Mutating a nanobody against a bacterial gamma-butyrobetaine hydroxylase-like N-terminal domain-containing protein

Target sequence: MATPRPTEITLHQQSRRLDIAFDDGQRFELPCEYLRVFSPSAEVRGHGPGQEVLQTGQRNVEISAIEPVGVYAVKLVFSDGHDTGLYSWDYLYDLGARQVSNWKSYLARLDQAGASRDVASPSPPKGKGGCSA

Starting nanobody: EVQLVESGGGLVQPGGSLRLSCAASGFPFILLTNAWYRQAPGKGRELVAGITTSGSTKYADSVKGRFTISRDNAKNTLYLQMNSLRPEDTAVYYCAADISHVGKPFEDLDYWGQGTLVTVSS

Predicted structure:
Amino acid sequence: MATPRPTEITLHQQSRRLDIAFDDGQRFELPCEYLRVFSPSAEVRGHGPGQEVLQTGQRNVEISAIEPVGVYAVKLVFSDGHDTGLYSWDYLYDLGARQVSNWKSYLARLDQAGASRDVASPSPPKGKGGCSA
Amino acid sequence: EVQLVESGGGLVQPGGSLRLSCAASGFPFILLTNAWYRQAPGKGRELVAGITTSGSTKYADSVKGRFTISRDNAKNTLYLQMNSLRPEDTAVYYCAADISHVGKPFEDLDYWGQGTLVTVSS
Repeated sequence: MATPRPTEITLHQQSRRLDIAFDDGQRFELPCEYLRVFSPSAEVRGHGPGQEVLQTGQRNVEISAIEPVGVYAVKLVFSDGHDTGLYSWDYLYDLGARQVSNWKSYLARLDQAGASRDVASPSPPKGKGGCSA
Repeated sequence: EVQLVESGGGLVQPGGSLRLSCAASGFPFILLTNAWYRQAPGKGRELVAGITTSGSTKYADSVKGRFTISRDNAKNTLYLQMNSLRPEDTAVYYCAADISHVGKPFEDLDYWGQGTLVTVSS
């Protein structure tokens, strides 16, 4: 299976956006907030199904560094100190392709929890590691 | 881990030419913005030439028309062709790279080679 490969990665610090293009012609504009709240790290995903930790208060988060990890991924270092997510090219592609539906789902989760993009909430008791802002 | 190894430095007479190479490994080369920097004795590092992932180039005023930066993506290699060399071009030349940033594509690069010495002397 020919996995799309990135041909460009560009960080826009002032717009808080990571732009990525793939060799299949797709181009995605991924807000730093989106990347942060969908981080693939255990702190966000938990250690099993149903253990995902709702991320809050991340509207203004920035990416402070992008660190190559092997030839198939990058680590994104965020301004809130979160640096445990390894974003494979496949995952970045999936995030781009599903951006609208993922974001809509995230906003619904915030509403259901009474949480906010602007104010960090305490971590739920079940979450592992959780958000620590 | 991005690794950069320069080669091609040496002693050359004024007016001569030299081609520097930088072999890159440890990350897809096509995703990197690249630059050559140099550091003369007693001076800070200065940008000599840069090339973005899209192929746009920038040169220091002191080298325009004499130096050419280029890339060979199939060989994962960055080049600097240096023509009409002058004694003031004497420096350690460094290959540098990073993922692209808008507005300042050649500043604050994270990955550096160890350098190759170029001496231009009669």

The site covers the target's strand from Thr7 to His12 and a largely nonpolar patch including Ile66, Pro68, Val71, Val74 and Trp89. In the binder's CDR1 loop, Phe27 and Pro28 rest on the patch, while Leu31 spans patch and strand. In CDR3, Ser100 and Val102 form backbone hydrogen bonds with target Leu11. Numbering is sequential along each chain, rather than by an antibody scheme.

All structures here are computed, and every verdict on binding is a prediction from a modeled interface, not a measurement. Each variant is compared with the template, the best design so far.

1. Could changing binder Thr33 to Pro, Asn34 to Val and Thr53 to Ser, none in steady contact with the target, weaken the interaction? Yes, it is predicted to. The variant has no reliable docked position. The mutations may disturb the shape of the binding loops, but their effects cannot be separated.

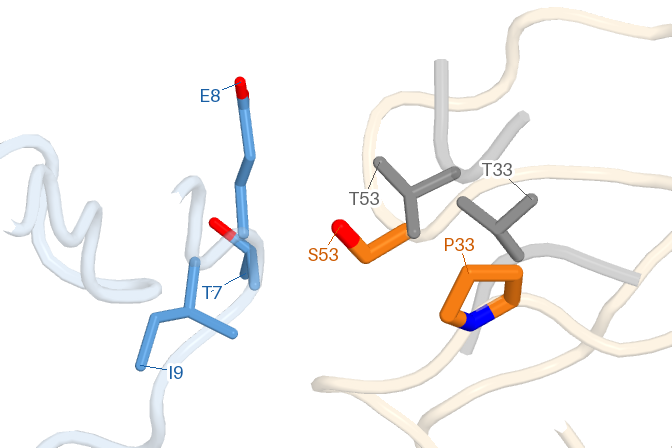
Thr53 to Ser and Thr33 to Pro with target Thr7, Glu8 and Ile9, showing old side chains in gray, new ones in orange and target residues in blue. These views use one predicted model apiece and draw its polar contacts as dashes; the text counts only contacts that most of the models share.

2. Binder Ser100 lies against target Thr10 and pairs with the Leu11 backbone. Is Ser100 to Ile likely to strengthen binding? No, weaker binding is expected. The nanobody cannot be placed with confidence, perhaps because a bulky, branched side chain fits poorly where the two backbones meet.

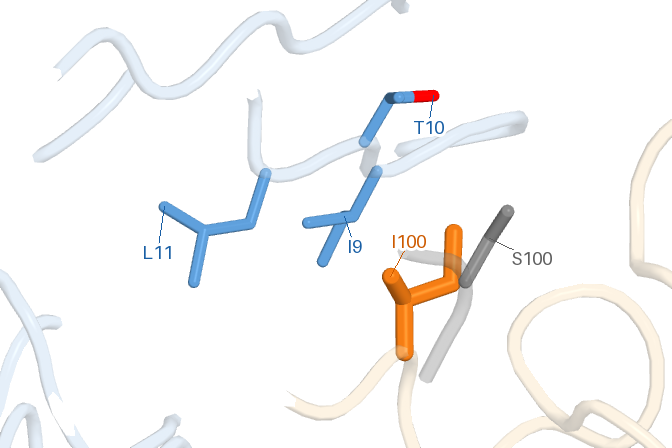
Ser100 to Ile beside target Ile9, Thr10 and Leu11.

3. Binder Gly103 makes no lasting target contact. Would Gly103 to Tyr be a step backward? No, it is a large predicted step forward, and this variant becomes the template. Tyr103 rests against target Gln13 and hydrogen-bonds to it through its backbone. Binder His101 also meets Gln13, Val102 gains a backbone hydrogen bond to it, and Ser100 gains a hydrogen bond to target Thr10. Replacing flexible glycine with a ring that packs may steady the whole loop.

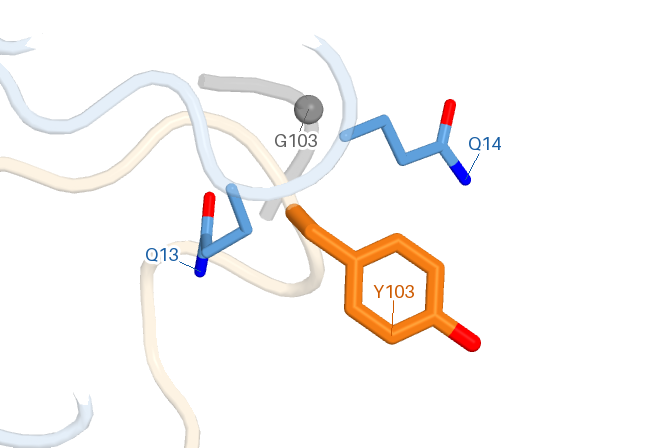
Gly103 to Tyr with target Gln13 and Gln14.

4. Binder Ser100 now both touches and hydrogen-bonds to target Thr10. Does Ser100 to Thr weaken or strengthen the grip? It greatly weakens the modeled grip. Pairing with target Leu11 survives, but the Thr10 contacts go, as do the loop's hydrogen bonds and His101's packing with target Gln13. Threonine keeps a hydroxyl, so the branching it shares with isoleucine is the likely problem.

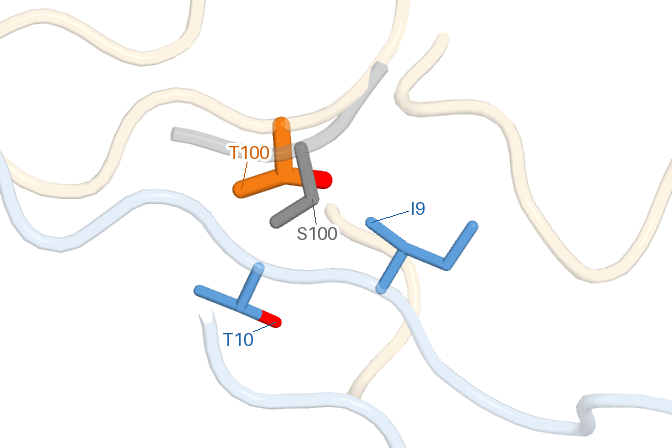
Ser100 to Thr near target Ile9 and Thr10.

5. Binder Tyr111 leans on target Pro68. Could Tyr111 to Arg weaken the interaction? Yes, the predicted loss is large. Arg111 finds no steady partner, and the binder loses Ser100's hydrogen bond to target Thr10 and Tyr103's packing against target Gln13. An aromatic face suits a proline ring and may help position the rest of CDR3.

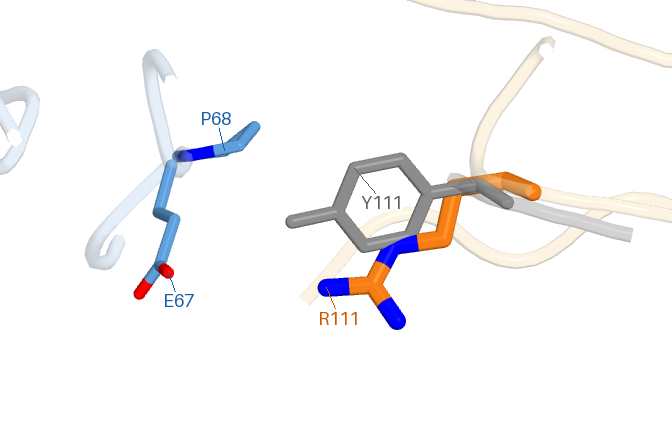
Tyr111 to Arg with target Glu67 and Pro68.

6. Binder Phe27 sits among target Pro68, Val74 and Trp89. Is Phe27 to Met likely to strengthen binding? No, computed binding is far weaker. No convincing complex emerges. Methionine is also nonpolar, which suggests that the broad, rigid shape of the ring matters.

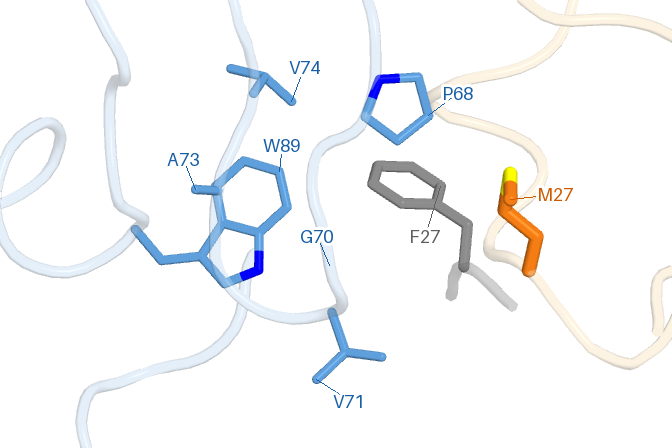
Phe27 to Met amid target Pro68, Val71, Val74 and Trp89.

7. Binder Tyr103 packs against and hydrogen-bonds to target Gln13. Would Tyr103 to Thr be a step backward? Yes, predicted binding worsens sharply. Thr103 only grazes target Gln14, and the hydrogen bonds from binder Ser100 to target Thr10 and from Val102 to Gln13 disappear. Simply replacing glycine seems insufficient to support the loop.

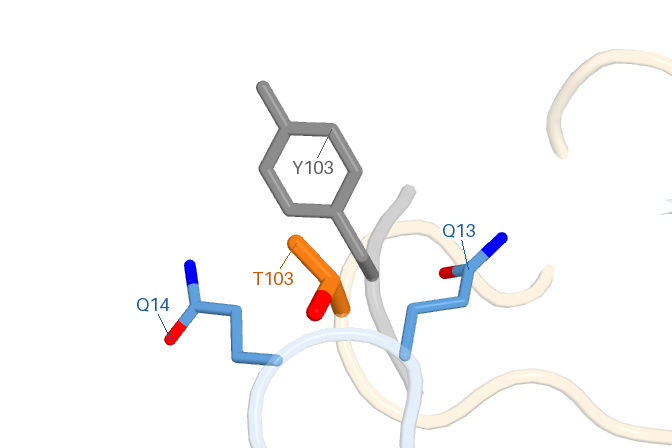
Tyr103 to Thr beside target Gln13 and Gln14.

8. Does binder Phe27 to Val, at the contact with target Pro68, Val74 and Trp89, weaken or strengthen the grip? It is expected to weaken it greatly. The binder's placement becomes uncertain. Valine is probably too short to cover the patch and, like methionine, has no flat ring.

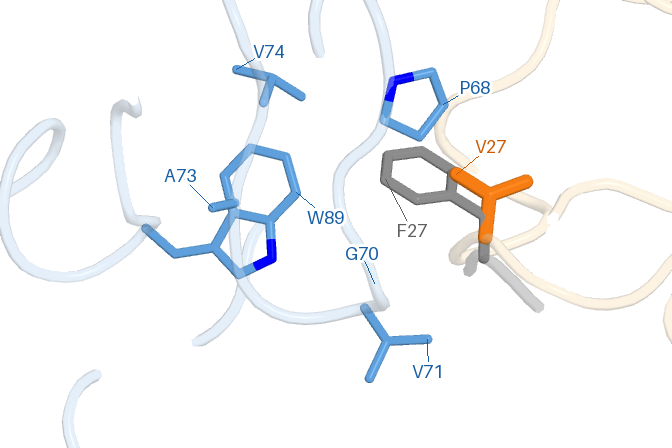
Phe27 to Val amid target Pro68, Val71, Val74 and Trp89.

9. Binder Phe27 covers that same patch, Pro28 touches target Val71, and Ile99 touches target Ile66. Could Phe27 to Arg, Pro28 to Gln and Ile99 to Ser weaken the interaction? Yes, a severe loss is predicted. There is no trustworthy bound arrangement. Making three nonpolar contacts polar plausibly costs hydrophobic burial, though no single mutation can be blamed.

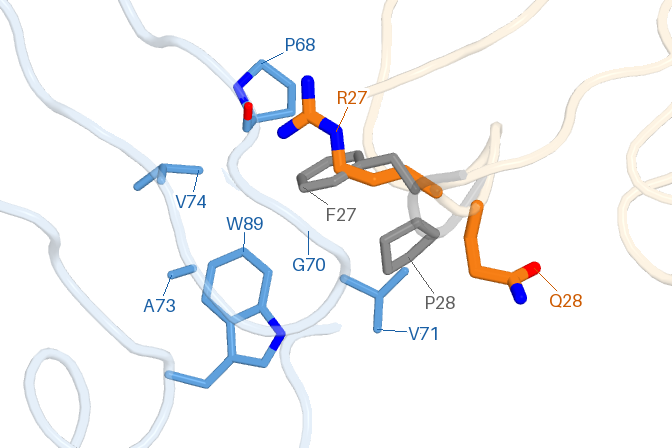
Phe27 to Arg and Pro28 to Gln, overlaid on the template's pose, with target Pro68, Val71, Val74 and Trp89.

10. Binder His101 rests against target Gln13. Is His101 to Phe likely to strengthen binding? No, modeled binding is much weaker. The variant does not dock convincingly. A wholly nonpolar ring may be a poor neighbor for the glutamine's amide.

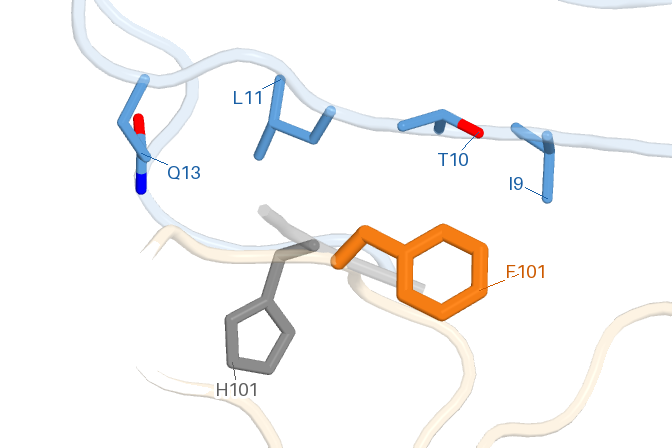
His101 to Phe with target Ile9, Thr10, Leu11 and Gln13.

11. Would binder His101 to Leu, at the same contact with target Gln13, be a step backward? Yes, predicted binding worsens. Leu101 packs against target Leu11 instead, and binder Tyr103 reaches target Gln14, but the loop's hydrogen bonds to Thr10 and Gln13 are lost. The nonpolar side chain may draw the loop away from its polar partners.

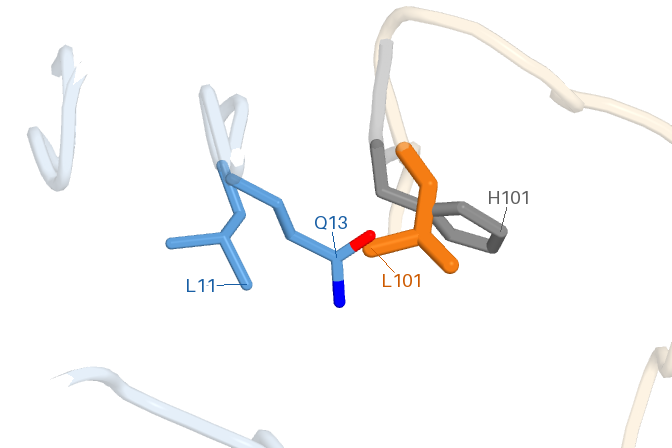
His101 to Leu near target Leu11 and Gln13.

12. Does binder His101 to Arg, again beside target Gln13, weaken or strengthen the grip? It strengthens the predicted grip, and this variant becomes the template. Arg101 packs against Gln13 as histidine does, so the contacts do not explain the gain. A long side chain with a polar tip may suit this spot.

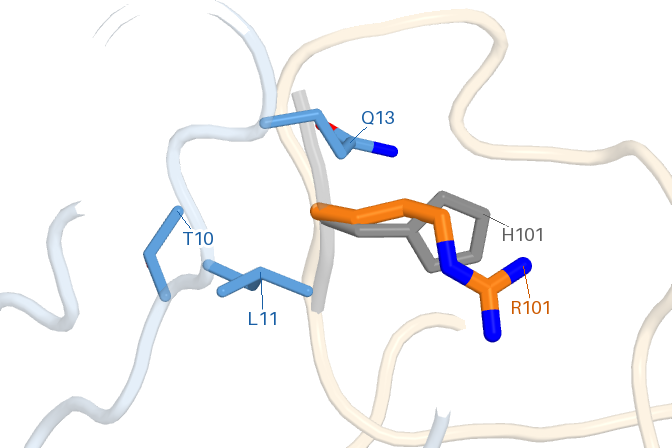
His101 to Arg with target Thr10, Leu11 and Gln13.

13. Binder Thr33, Ser54 and Asp110 have no stable target contacts. Could Thr33 to Ile, Ser54 to Arg and Asp110 to Ser weaken the interaction? That is unlikely: stronger binding is predicted, and all three enter the template. Arg54, in CDR2, forms a salt bridge with target Glu8, though it lies near the like charge of target Arg27. Ile33 and Ser110 make no steady contact, and binder Ile99 loses a contact with target Pro68. The salt bridge is a plausible contributor, but no variant isolates it.

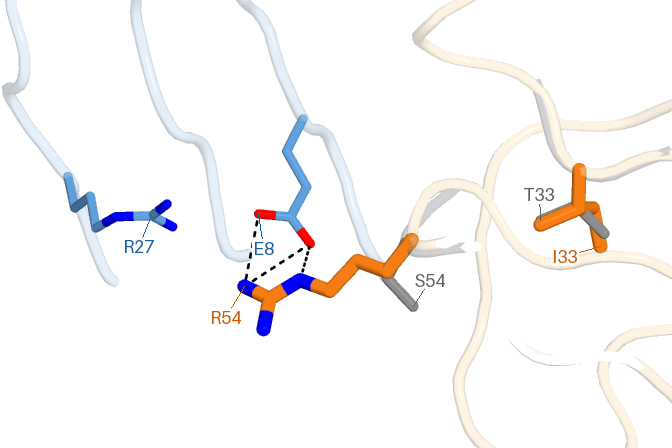
Ser54 to Arg and Thr33 to Ile with target Glu8 and Arg27.

14. Binder Pro28 meets target Val71, Ser100 holds target Thr10 and Leu11, and Arg101 meets target Gln13. Are Pro28 to Gln, Ser100 to Gly and Arg101 to Lys together likely to strengthen binding? No, far weaker binding is expected. The model settles on no dependable complex. Losing proline's rigidity and serine's hydroxyl could loosen both loops, but each mutation's share is unknown.

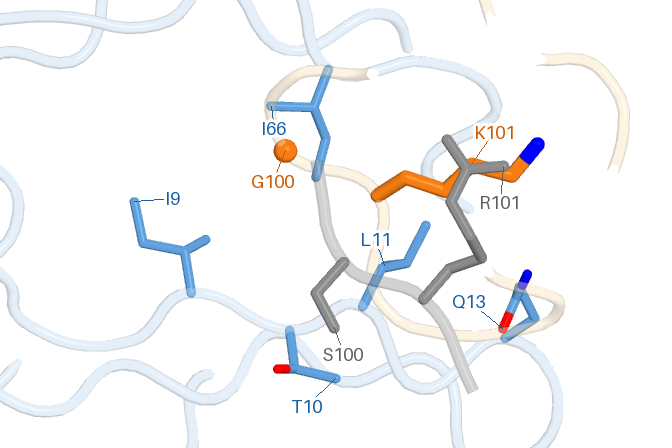
Ser100 to Gly and Arg101 to Lys, overlaid on the template's pose, with target Thr10, Leu11, Gln13 and Ile66.

15. Binder Gly26 brushes target Gly70 and Val71, while Ile99 touches target Ile66 and Arg101 touches target Gln13. Would Gly26 to Gln, Ile99 to Leu and Arg101 to Ile be a step backward? Yes, computed binding falls steeply. The new residues keep those contacts, and binder Leu99, Arg54 and Tyr103 add packing against target Pro68, Glu8 and Gln14, respectively. However, CDR3 loses its hydrogen bonds to target Thr10 and Gln13. This resembles the Leu101 variant, so Ile101 is a suspect, although the other mutations may contribute.

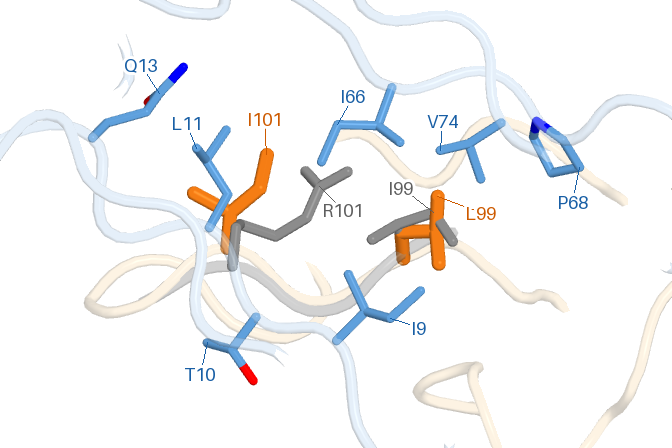
Ile99 to Leu and Arg101 to Ile with target Leu11, Gln13, Ile66 and Pro68.

16. Binder Leu31 nestles against target Pro6, Thr7, Glu8, Ile9 and Trp89. Does Leu31 to Trp weaken or strengthen the grip? It greatly weakens the predicted grip. Trp31 still packs against Pro6, Ile9 and Trp89 and hydrogen-bonds to the Thr7 backbone, while binder Tyr103 gains contact with target Gln14. Yet binder Phe27, Pro28 and Tyr111 lose target Trp89, Val71 and Pro68, respectively. The larger ring probably props the binder away from the patch.

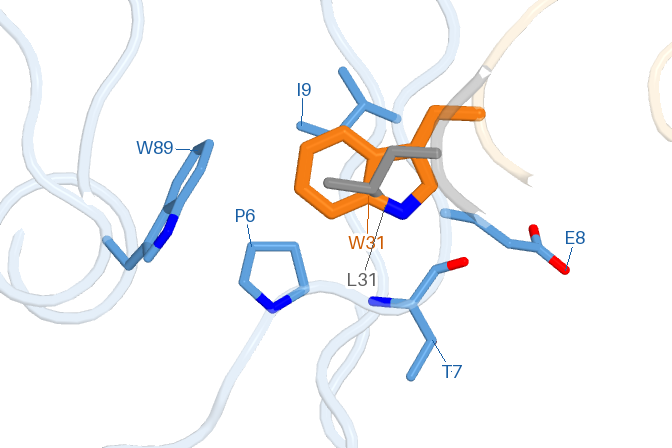
Leu31 to Trp with target Pro6, Thr7, Glu8, Ile9 and Trp89.

The best design is variant 13, which carries Thr33 to Ile, Ser54 to Arg, His101 to Arg, Gly103 to Tyr and Asp110 to Ser. Its interface is modeled with confidence, and it is predicted to bind far better than the starting nanobody.

Final sequence: EVQLVESGGGLVQPGGSLRLSCAASGFPFILLINAWYRQAPGKGRELVAGITTRGSTKYADSVKGRFTISRDNAKNTLYLQMNSLRPEDTAVYYCAADISRVYKPFEDLSYWGQGTLVTVSS

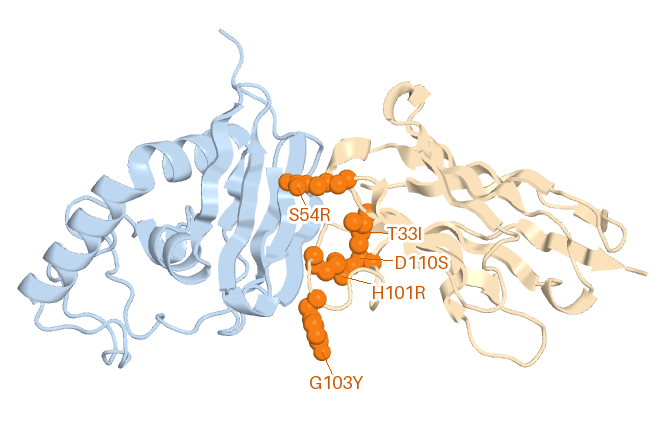
The final complex, with the target in pale blue, the binder in pale orange and side chains that differ from the start as orange spheres.

Against this target, the predictions favor a binder with well-fitted nonpolar contacts: aromatic rings at 27 and 111 around target Pro68, and leucine at 31. Binder Pro28 and Ile99 complete that surface, though they are only mutated in combinations. Along the target strand, the predictions favor small, unbranched Ser100, polar Arg101 and aromatic Tyr103, with the Val102 backbone bonded to target Leu11 and Gln13. Binder Arg54 facing target Glu8 is favored in company with Ile33 and Ser110. The changes to avoid are removing the rings at 27, 103 or 111, branching at 100, nonpolar side chains at 101 and tryptophan's bulk at 31. Added packing is not predicted to pay when it costs the hydrogen bonds to target Thr10 and Gln13.